The target is side tail fibre repeat 2 of bacteriophage lambda Stf.

Target sequence: MATTVYKVLAQTGSSGSTGNGSATLTAVTNTNLYTVPSATSAILSTIIICNQASAAATYRIAIRPAGAAVATQHWIVYGATVAASDSTALTLGITLATTDVVTVYASAATMSFSLYGTELS

Starting binder: GPYEIDLEKYKRDNPDATAEDLAREILQRVAEQPGMDPKIFAGARKYLLKDPAILKNLEEILKRHFQ

The two are predicted to dock like this:
Amino acid sequence: MATTVYKVLAQTGSSGSTGNGSATLTAVTNTNLYTVPSATSAILSTIIICNQASAAATYRIAIRPAGAAVATQHWIVYGATVAASDSTALTLGITLATTDVVTVYASAATMSFSLYGTELS
Amino acid sequence: GPYEIDLEKYKRDNPDATAEDLAREILQRVAEQPGMDPKIFAGARKYLLKDPAILKNLEEILKRHFQ
């Protein structure tokens, strides 16, 4: 009865979050976006980063195996910029295992992160 | 919900569909997903449907994992 469904895995911004293990975004703070559920694998397809401010802002993205404490090798983006009132997308193809964590960091509370992909359970 | 796609069912119901056809259908449905918070969802729709790299990447994922 396993299913493979493509969907919004998680989203976070300053006004709230959705998705397993997702926390509401706090600026200048590592914020968990998504935790792969128990007995599940995930394939990450796309992360869209939106900056709704009138000034440029920066972001970071970490992939943390089994939720390990953040370390240098976990960052796949460290300080990239999104222009004012603009969005950018990262195209991925990363397969994650149960309990792996996607963590984000925004320099401004006006940023949001949307993660798309599939879960196999 | 109506914005998710069961990939195995879609392939059974649409045997002539290409990976590109499926990728386009996925992006349309996900982009139309009504949000809890417009700030979180509204920006994503236009970008998902606009950037050809997103479509191409999803097509490659579908070929690799769900052919």

All structures and binding outcomes here are computed predictions, untested by experiment.

## Mutant 1

Good or bad for binding: Glu4→Val?

Result: Predicted to be bad. Glu4, on the binder's strand, lies against target Val5 and Lys7; with valine, no reliable pose emerges. The lost negative charge may have complemented that lysine.

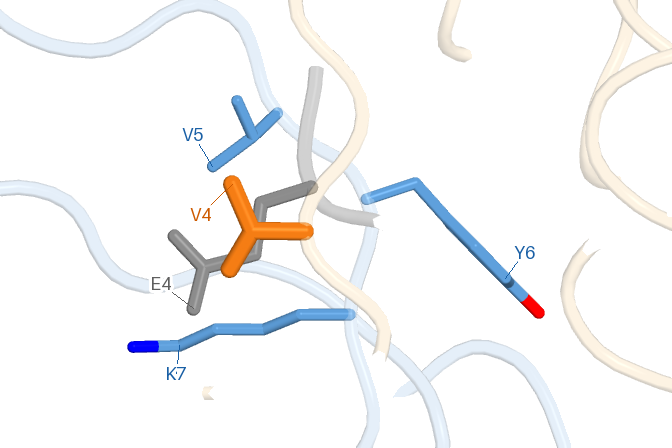
Glu4→Val, with the old side chain gray, the new one orange, and target Val5, Tyr6 and Lys7 blue. Throughout, dashed lines are the polar contacts of just the one model drawn; the text goes by what most predictions agree on, which may be fewer bonds.

## Mutant 2

Could Tyr47→Lys weaken the interaction with the target?

Result: Unlikely; predicted binding is far stronger, and this becomes the incumbent. In helix 3, tyrosine meets target Ile48, Ser87, Thr88 and Ala89, whereas lysine only grazes the last two. The binder shifts: its Gln33 hydrogen-bonds to target Tyr116, and its Ile40 reaches target Gln52 and Ser85. Removing the ring may allow this seating.

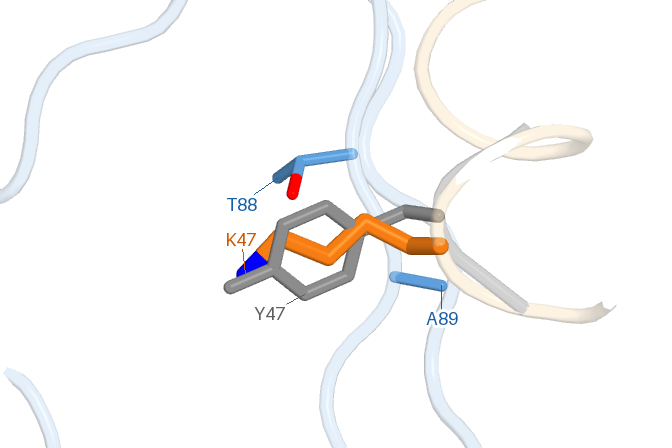
Tyr47→Lys near target Thr88 and Ala89, overlaid in the new pose.

## Mutant 3

Is it true, as my colleague thinks, that Ala44→Ser binds more poorly than the incumbent?

Result: Yes, far more poorly, by prediction. Binder Ala44 now nestles against target Ser87 and Thr88, bonding backbone to backbone with the former. Serine leaves the pose uncertain, perhaps because its hydroxyl fits poorly in so close an approach.

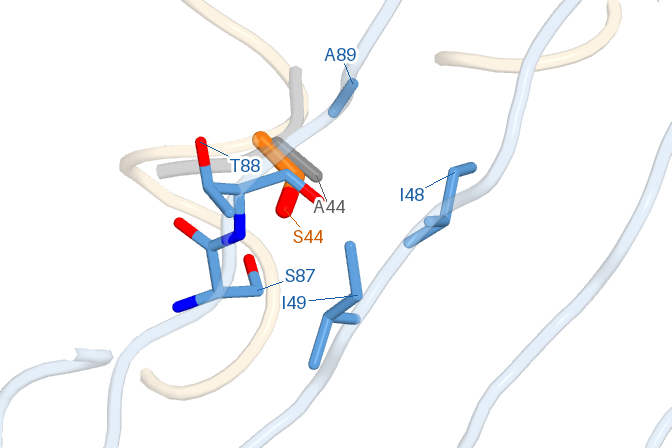
Ala44→Ser overlaid in the earlier pose, near target Ile48, Ser87 and Thr88.

## Mutant 4

Is Gly43→Asp deleterious to binding?

Result: Yes, the predicted loss is large. Binder Gly43 skims target Asp86, Ser87 and Thr88, and the mutant cannot be placed confidently. Aspartate may crowd this strand or repel its Asp86.

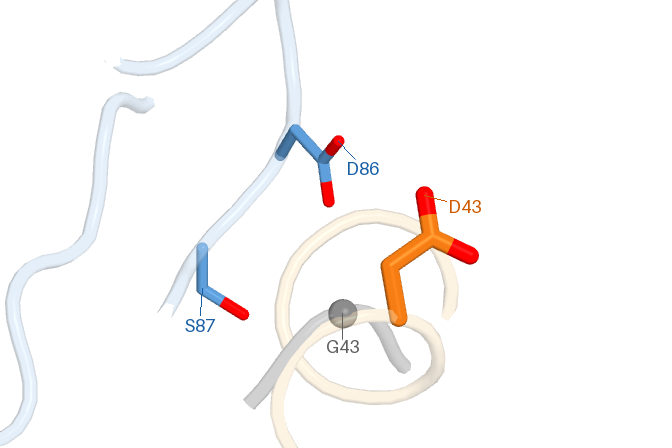
Gly43→Asp overlaid in the earlier pose, beside target Asp86 and Ser87.

## Mutant 5

Good or bad for binding: Ala44→Gln?

Result: Very bad, as modelled. The binder moves, and glutamine touches target Ile48 and Cys50 and hydrogen-bonds to Ser112 and Ser114. These gains apparently cannot replace the lost backbone bonds to target Ser87 and Tyr6.

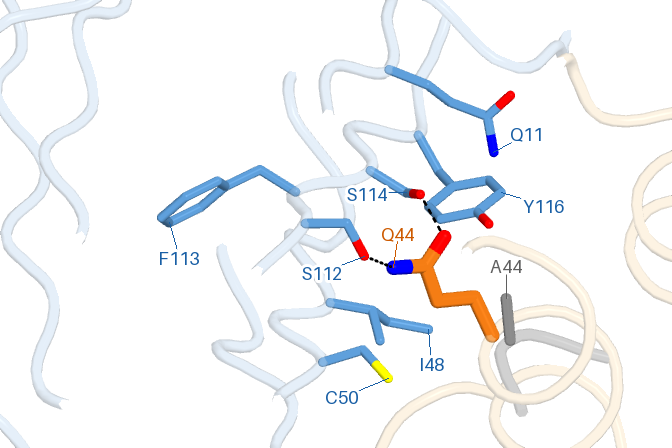
Ala44→Gln overlaid in the new pose, with target Ile48, Cys50, Ser112 and Ser114.

## Mutant 6

Could Ala44→Ile weaken the interaction?

Result: Yes, it is expected to weaken it greatly. Isoleucine settles on target Ile48 in a shifted pose, without alanine's bonds to target Ser87. A branched side chain probably cannot fit where the methyl sits.

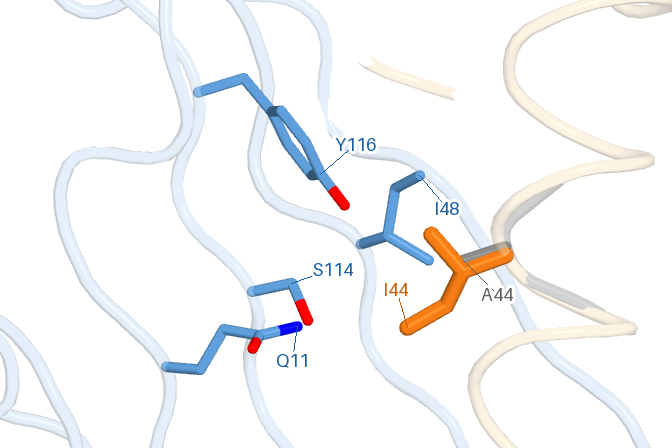
Ala44→Ile overlaid in the new pose, with target Gln11, Ile48, Ser114 and Tyr116.

## Mutant 7

My colleague expects Asn57→Leu to bind more poorly than the incumbent. Do you agree?

Result: Yes, computed binding is much weaker. Asn57, in helix 4, hydrogen-bonds to target Thr91. Leucine touches target Thr91 and Gly93 but cannot form that bond, which likely explains the loss.

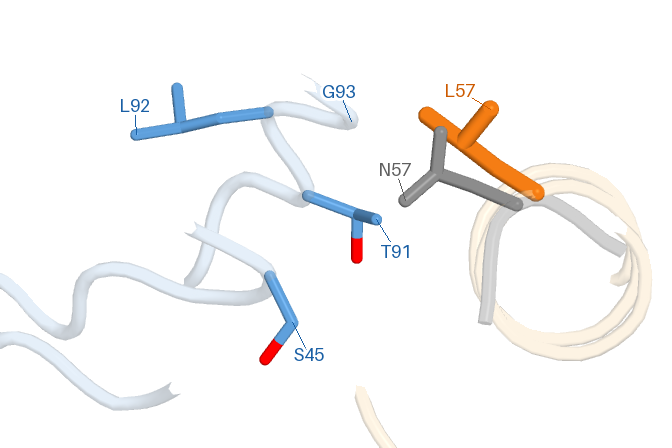
Asn57→Leu beside target Ser45, Thr91, Leu92 and Gly93.

## Mutant 8

Is Lys47→Arg deleterious to binding?

Result: No, it is predicted to be neutral, and lysine stays. Arginine rests more fully on target Thr88 and Ala89 and hydrogen-bonds to the threonine, without evident benefit. Either flexible, positive side chain seems acceptable.

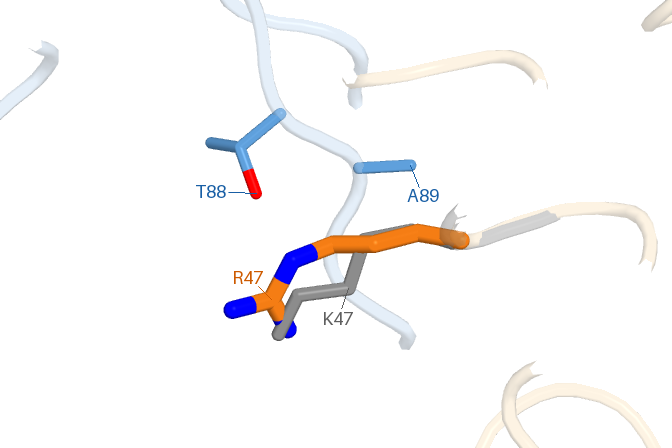
Lys47→Arg beside target Thr88 and Ala89.

## Mutant 9

Good or bad for binding: Leu7→Gln?

Result: Bad, according to the prediction. Leu7, in helix 1, pairs its backbone with target Thr4. Glutamine still hydrogen-bonds there, but the backbone pairing goes, as does that of binder Ile5 with target Tyr6. Leucine may help keep these segments aligned.

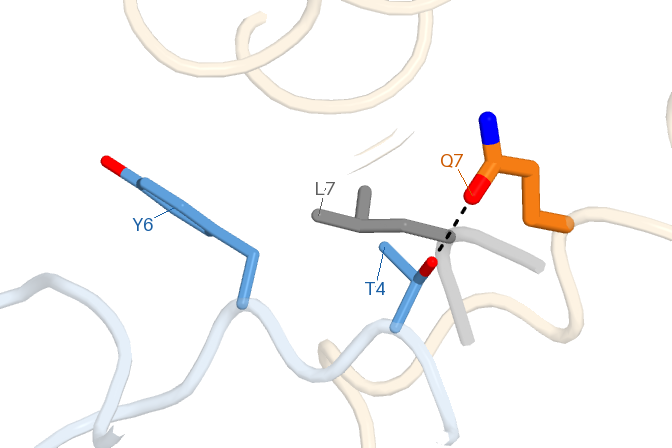
Leu7→Gln with target Thr4 and Tyr6.

## Mutant 10

Could Ile61→Leu weaken the interaction?

Result: Unlikely; modelled binding stays similar, and isoleucine is kept. Both hydrophobic isomers reach from helix 4 to target Ile43 and Ser45, suggesting some tolerance in shape.

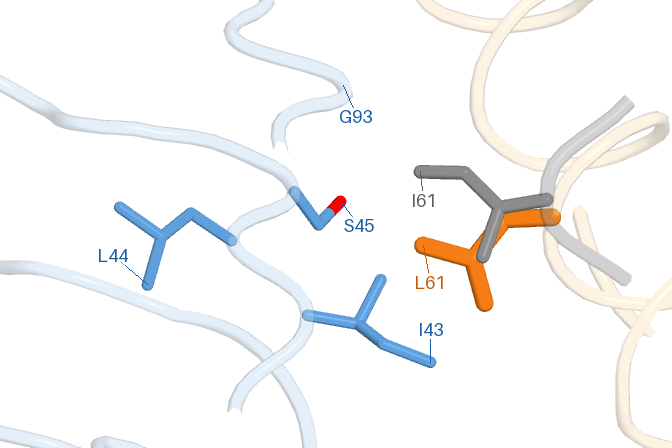
Ile61→Leu with target Ile43, Leu44, Ser45 and Gly93.

## Mutant 11

Is my colleague right that Ala44→Phe binds more poorly than the incumbent?

Result: Yes, predicted binding is weaker. The binder repositions, exchanging alanine's bonds to target Ser87 for ring contacts with target Ile48, Ser114 and Tyr116. That packing may partly compensate, since the other replacements here cost more.

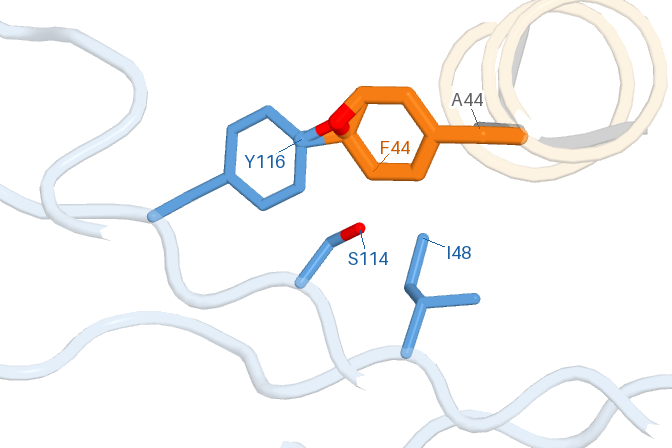
Ala44→Phe overlaid in the new pose, with target Ile48, Ser114 and Tyr116.

## Mutant 12

Is Phe41→Lys deleterious to binding?

Result: Yes, severely so in the prediction. Phe41, in helix 3, covers target Ile48 while its backbone bonds to target Ser87. Lysine finds no lasting contact, and binder Ile40 leaves target Ser85 and Asp86. The ring probably serves as a hydrophobic anchor.

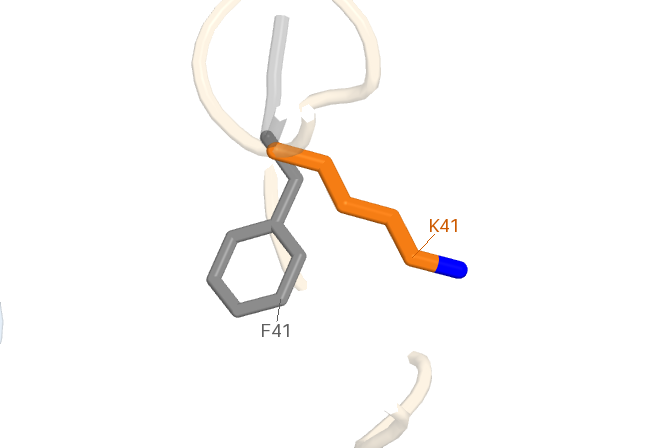
Phe41→Lys overlaid in the new pose, with no target residue near enough to draw.

## Mutant 13

Good or bad for binding: His65→Val?

Result: Predicted to be good, so valine joins Lys47 in the incumbent. In helix 4, histidine touches target Ile43; valine instead meets target Thr4, which binder Phe66 releases. A compact nonpolar group may fit better, though the contacts do not settle why.

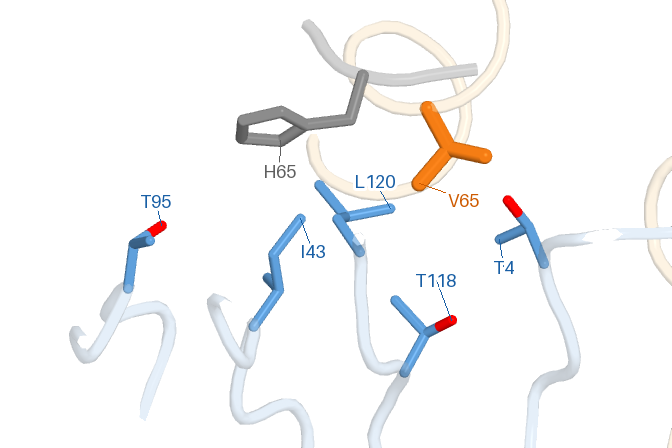
His65→Val among target Thr4, Ile43, Thr95, Thr118 and Leu120.

## Mutant 14

Could Ala42→Lys weaken the interaction?

Result: Unlikely; it is expected to stay similar, and alanine remains. Binder Ala42 only brushes target Ser87. Lysine adds a salt bridge to target Asp86 and a hydrogen bond to the Ser85 backbone, gains perhaps offset by the cost of shedding water.

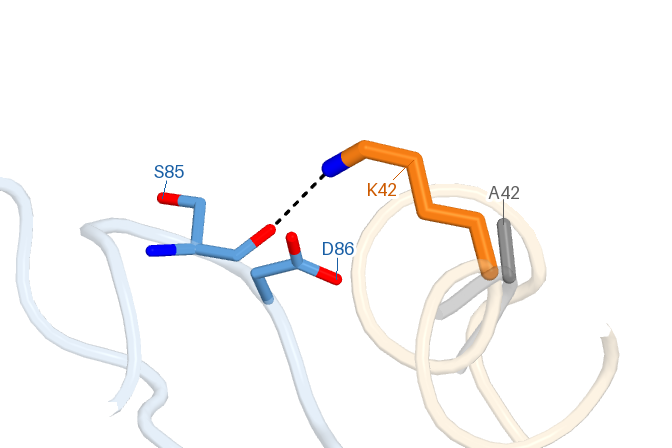
Ala42→Lys beside target Ser85 and Asp86.

## Mutant 15

A colleague thinks Ile26→Met binds more poorly than the incumbent. What is your opinion?

Result: The prediction agrees. Both side chains reach from helix 2 to target Tyr6, but with methionine, binder Leu7 loses touch with that ring. The stiffer isoleucine may organize this cluster better.

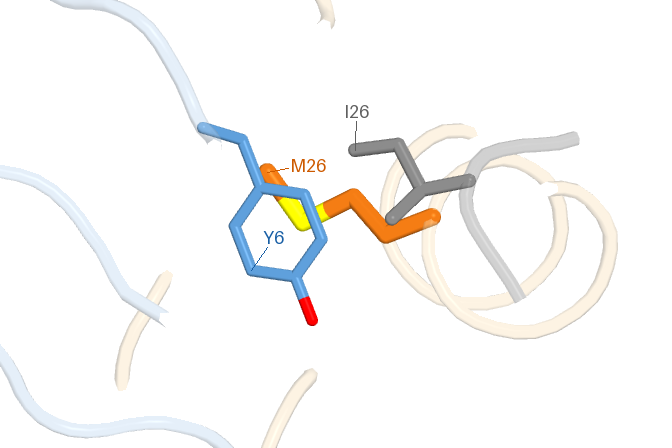
Ile26→Met beside target Tyr6.

## Mutant 16

Is Tyr3→Phe deleterious to binding?

Result: No, it is predicted to be advantageous, and the incumbent takes it on. In this binder loop, tyrosine contacts only target Val8, while phenylalanine also reaches Tyr6, Lys7 and Tyr116. Losing the hydroxyl plausibly lets the ring sink further into this largely nonpolar patch.

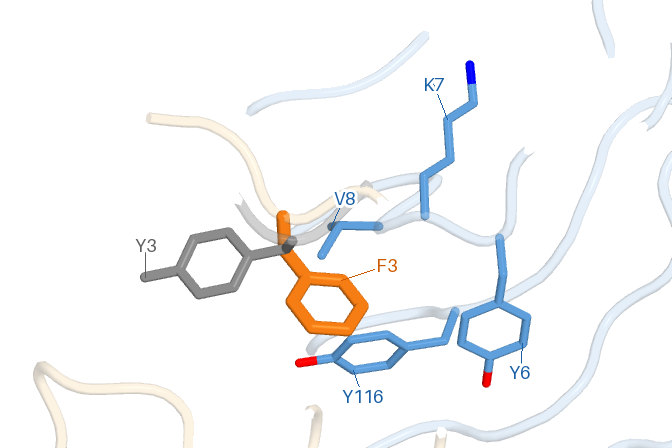
Tyr3→Phe with target Tyr6, Lys7, Val8 and Tyr116.

## Mutant 17

Good or bad for binding: Leu7→His?

Result: Very bad, as computed. Binder Leu7 now lies along target Thr4, Val5 and Tyr6. Histidine keeps only the threonine contact, without the backbone bond. Like glutamine, it may be too polar or ill-shaped to stand in for leucine.

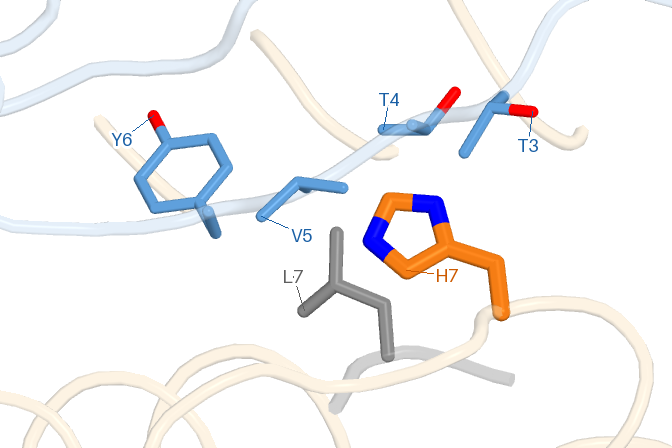
Leu7→His along target Thr3, Thr4, Val5 and Tyr6.

## Mutant 18

Could Val30→Tyr weaken the interaction?

Result: Yes, a large drop is predicted. Val30, in helix 2, leans on target Tyr116. Tyrosine adds a hydrogen bond there, but binder Phe3 loses contact with target Tyr6, suggesting that the extra ring crowds its neighbours.

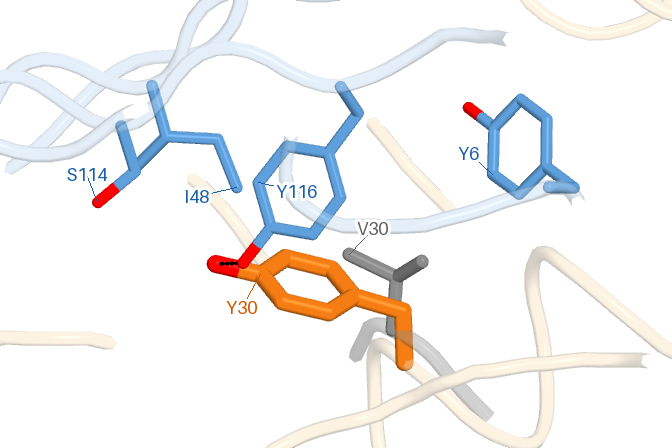
Val30→Tyr with target Tyr6, Ile48, Ser114 and Tyr116.

## Mutant 19

Does Asn57→Lys bind more poorly than the incumbent, as my colleague suspects?

Result: Yes, modelled binding is weaker. Like leucine, lysine touches target Thr91 and Gly93 without asparagine's hydrogen bond, again pointing to a need for the short amide.

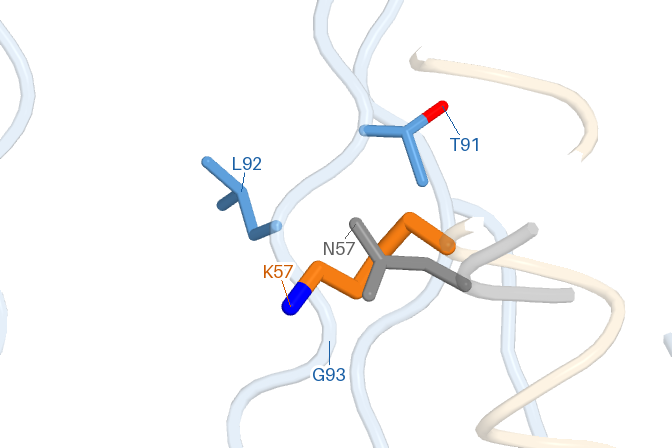
Asn57→Lys beside target Thr91, Leu92 and Gly93.

## What does this target want from a binder?

The best design carries Tyr3→Phe, Tyr47→Lys and His65→Val, and its confidently predicted interface ranks far above the start.

Final binder: GPFEIDLEKYKRDNPDATAEDLAREILQRVAEQPGMDPKIFAGARKKLLKDPAILKNLEEILKRVFQ

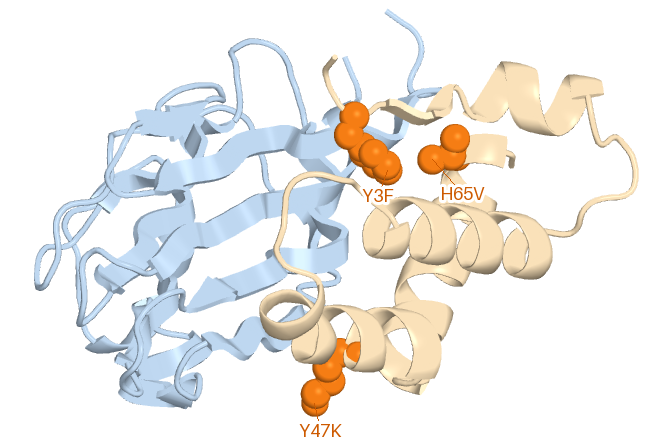
The final complex, with the target pale blue, the binder pale orange and the mutated side chains as orange spheres.

The predictions favor backbone pairing at two sites, supported by hydrophobic packing. At one, binder Ile5 and Leu7 pair with target Tyr6 and Thr4. Nearby, the binder does best with acidic Glu4, nonpolar Phe3, and aliphatic Leu7, Ile26 and Val30. At the other, binder Ile40 and Ala44 pair with target Ser87, while the binder's Phe41 ring covers target Ile48. Here the preference is for tiny Gly43 and Ala44, and lysine or arginine over tyrosine at binder position 47.

In helix 4, the predictions favor Asn57 for its bond to target Thr91, isoleucine or leucine at binder position 61, and valine over histidine at 65. They argue against enlarging binder positions 30, 43 or 44, or placing polar side chains at 7 or 41. An added hydrogen bond or salt bridge does not by itself promise better predicted binding.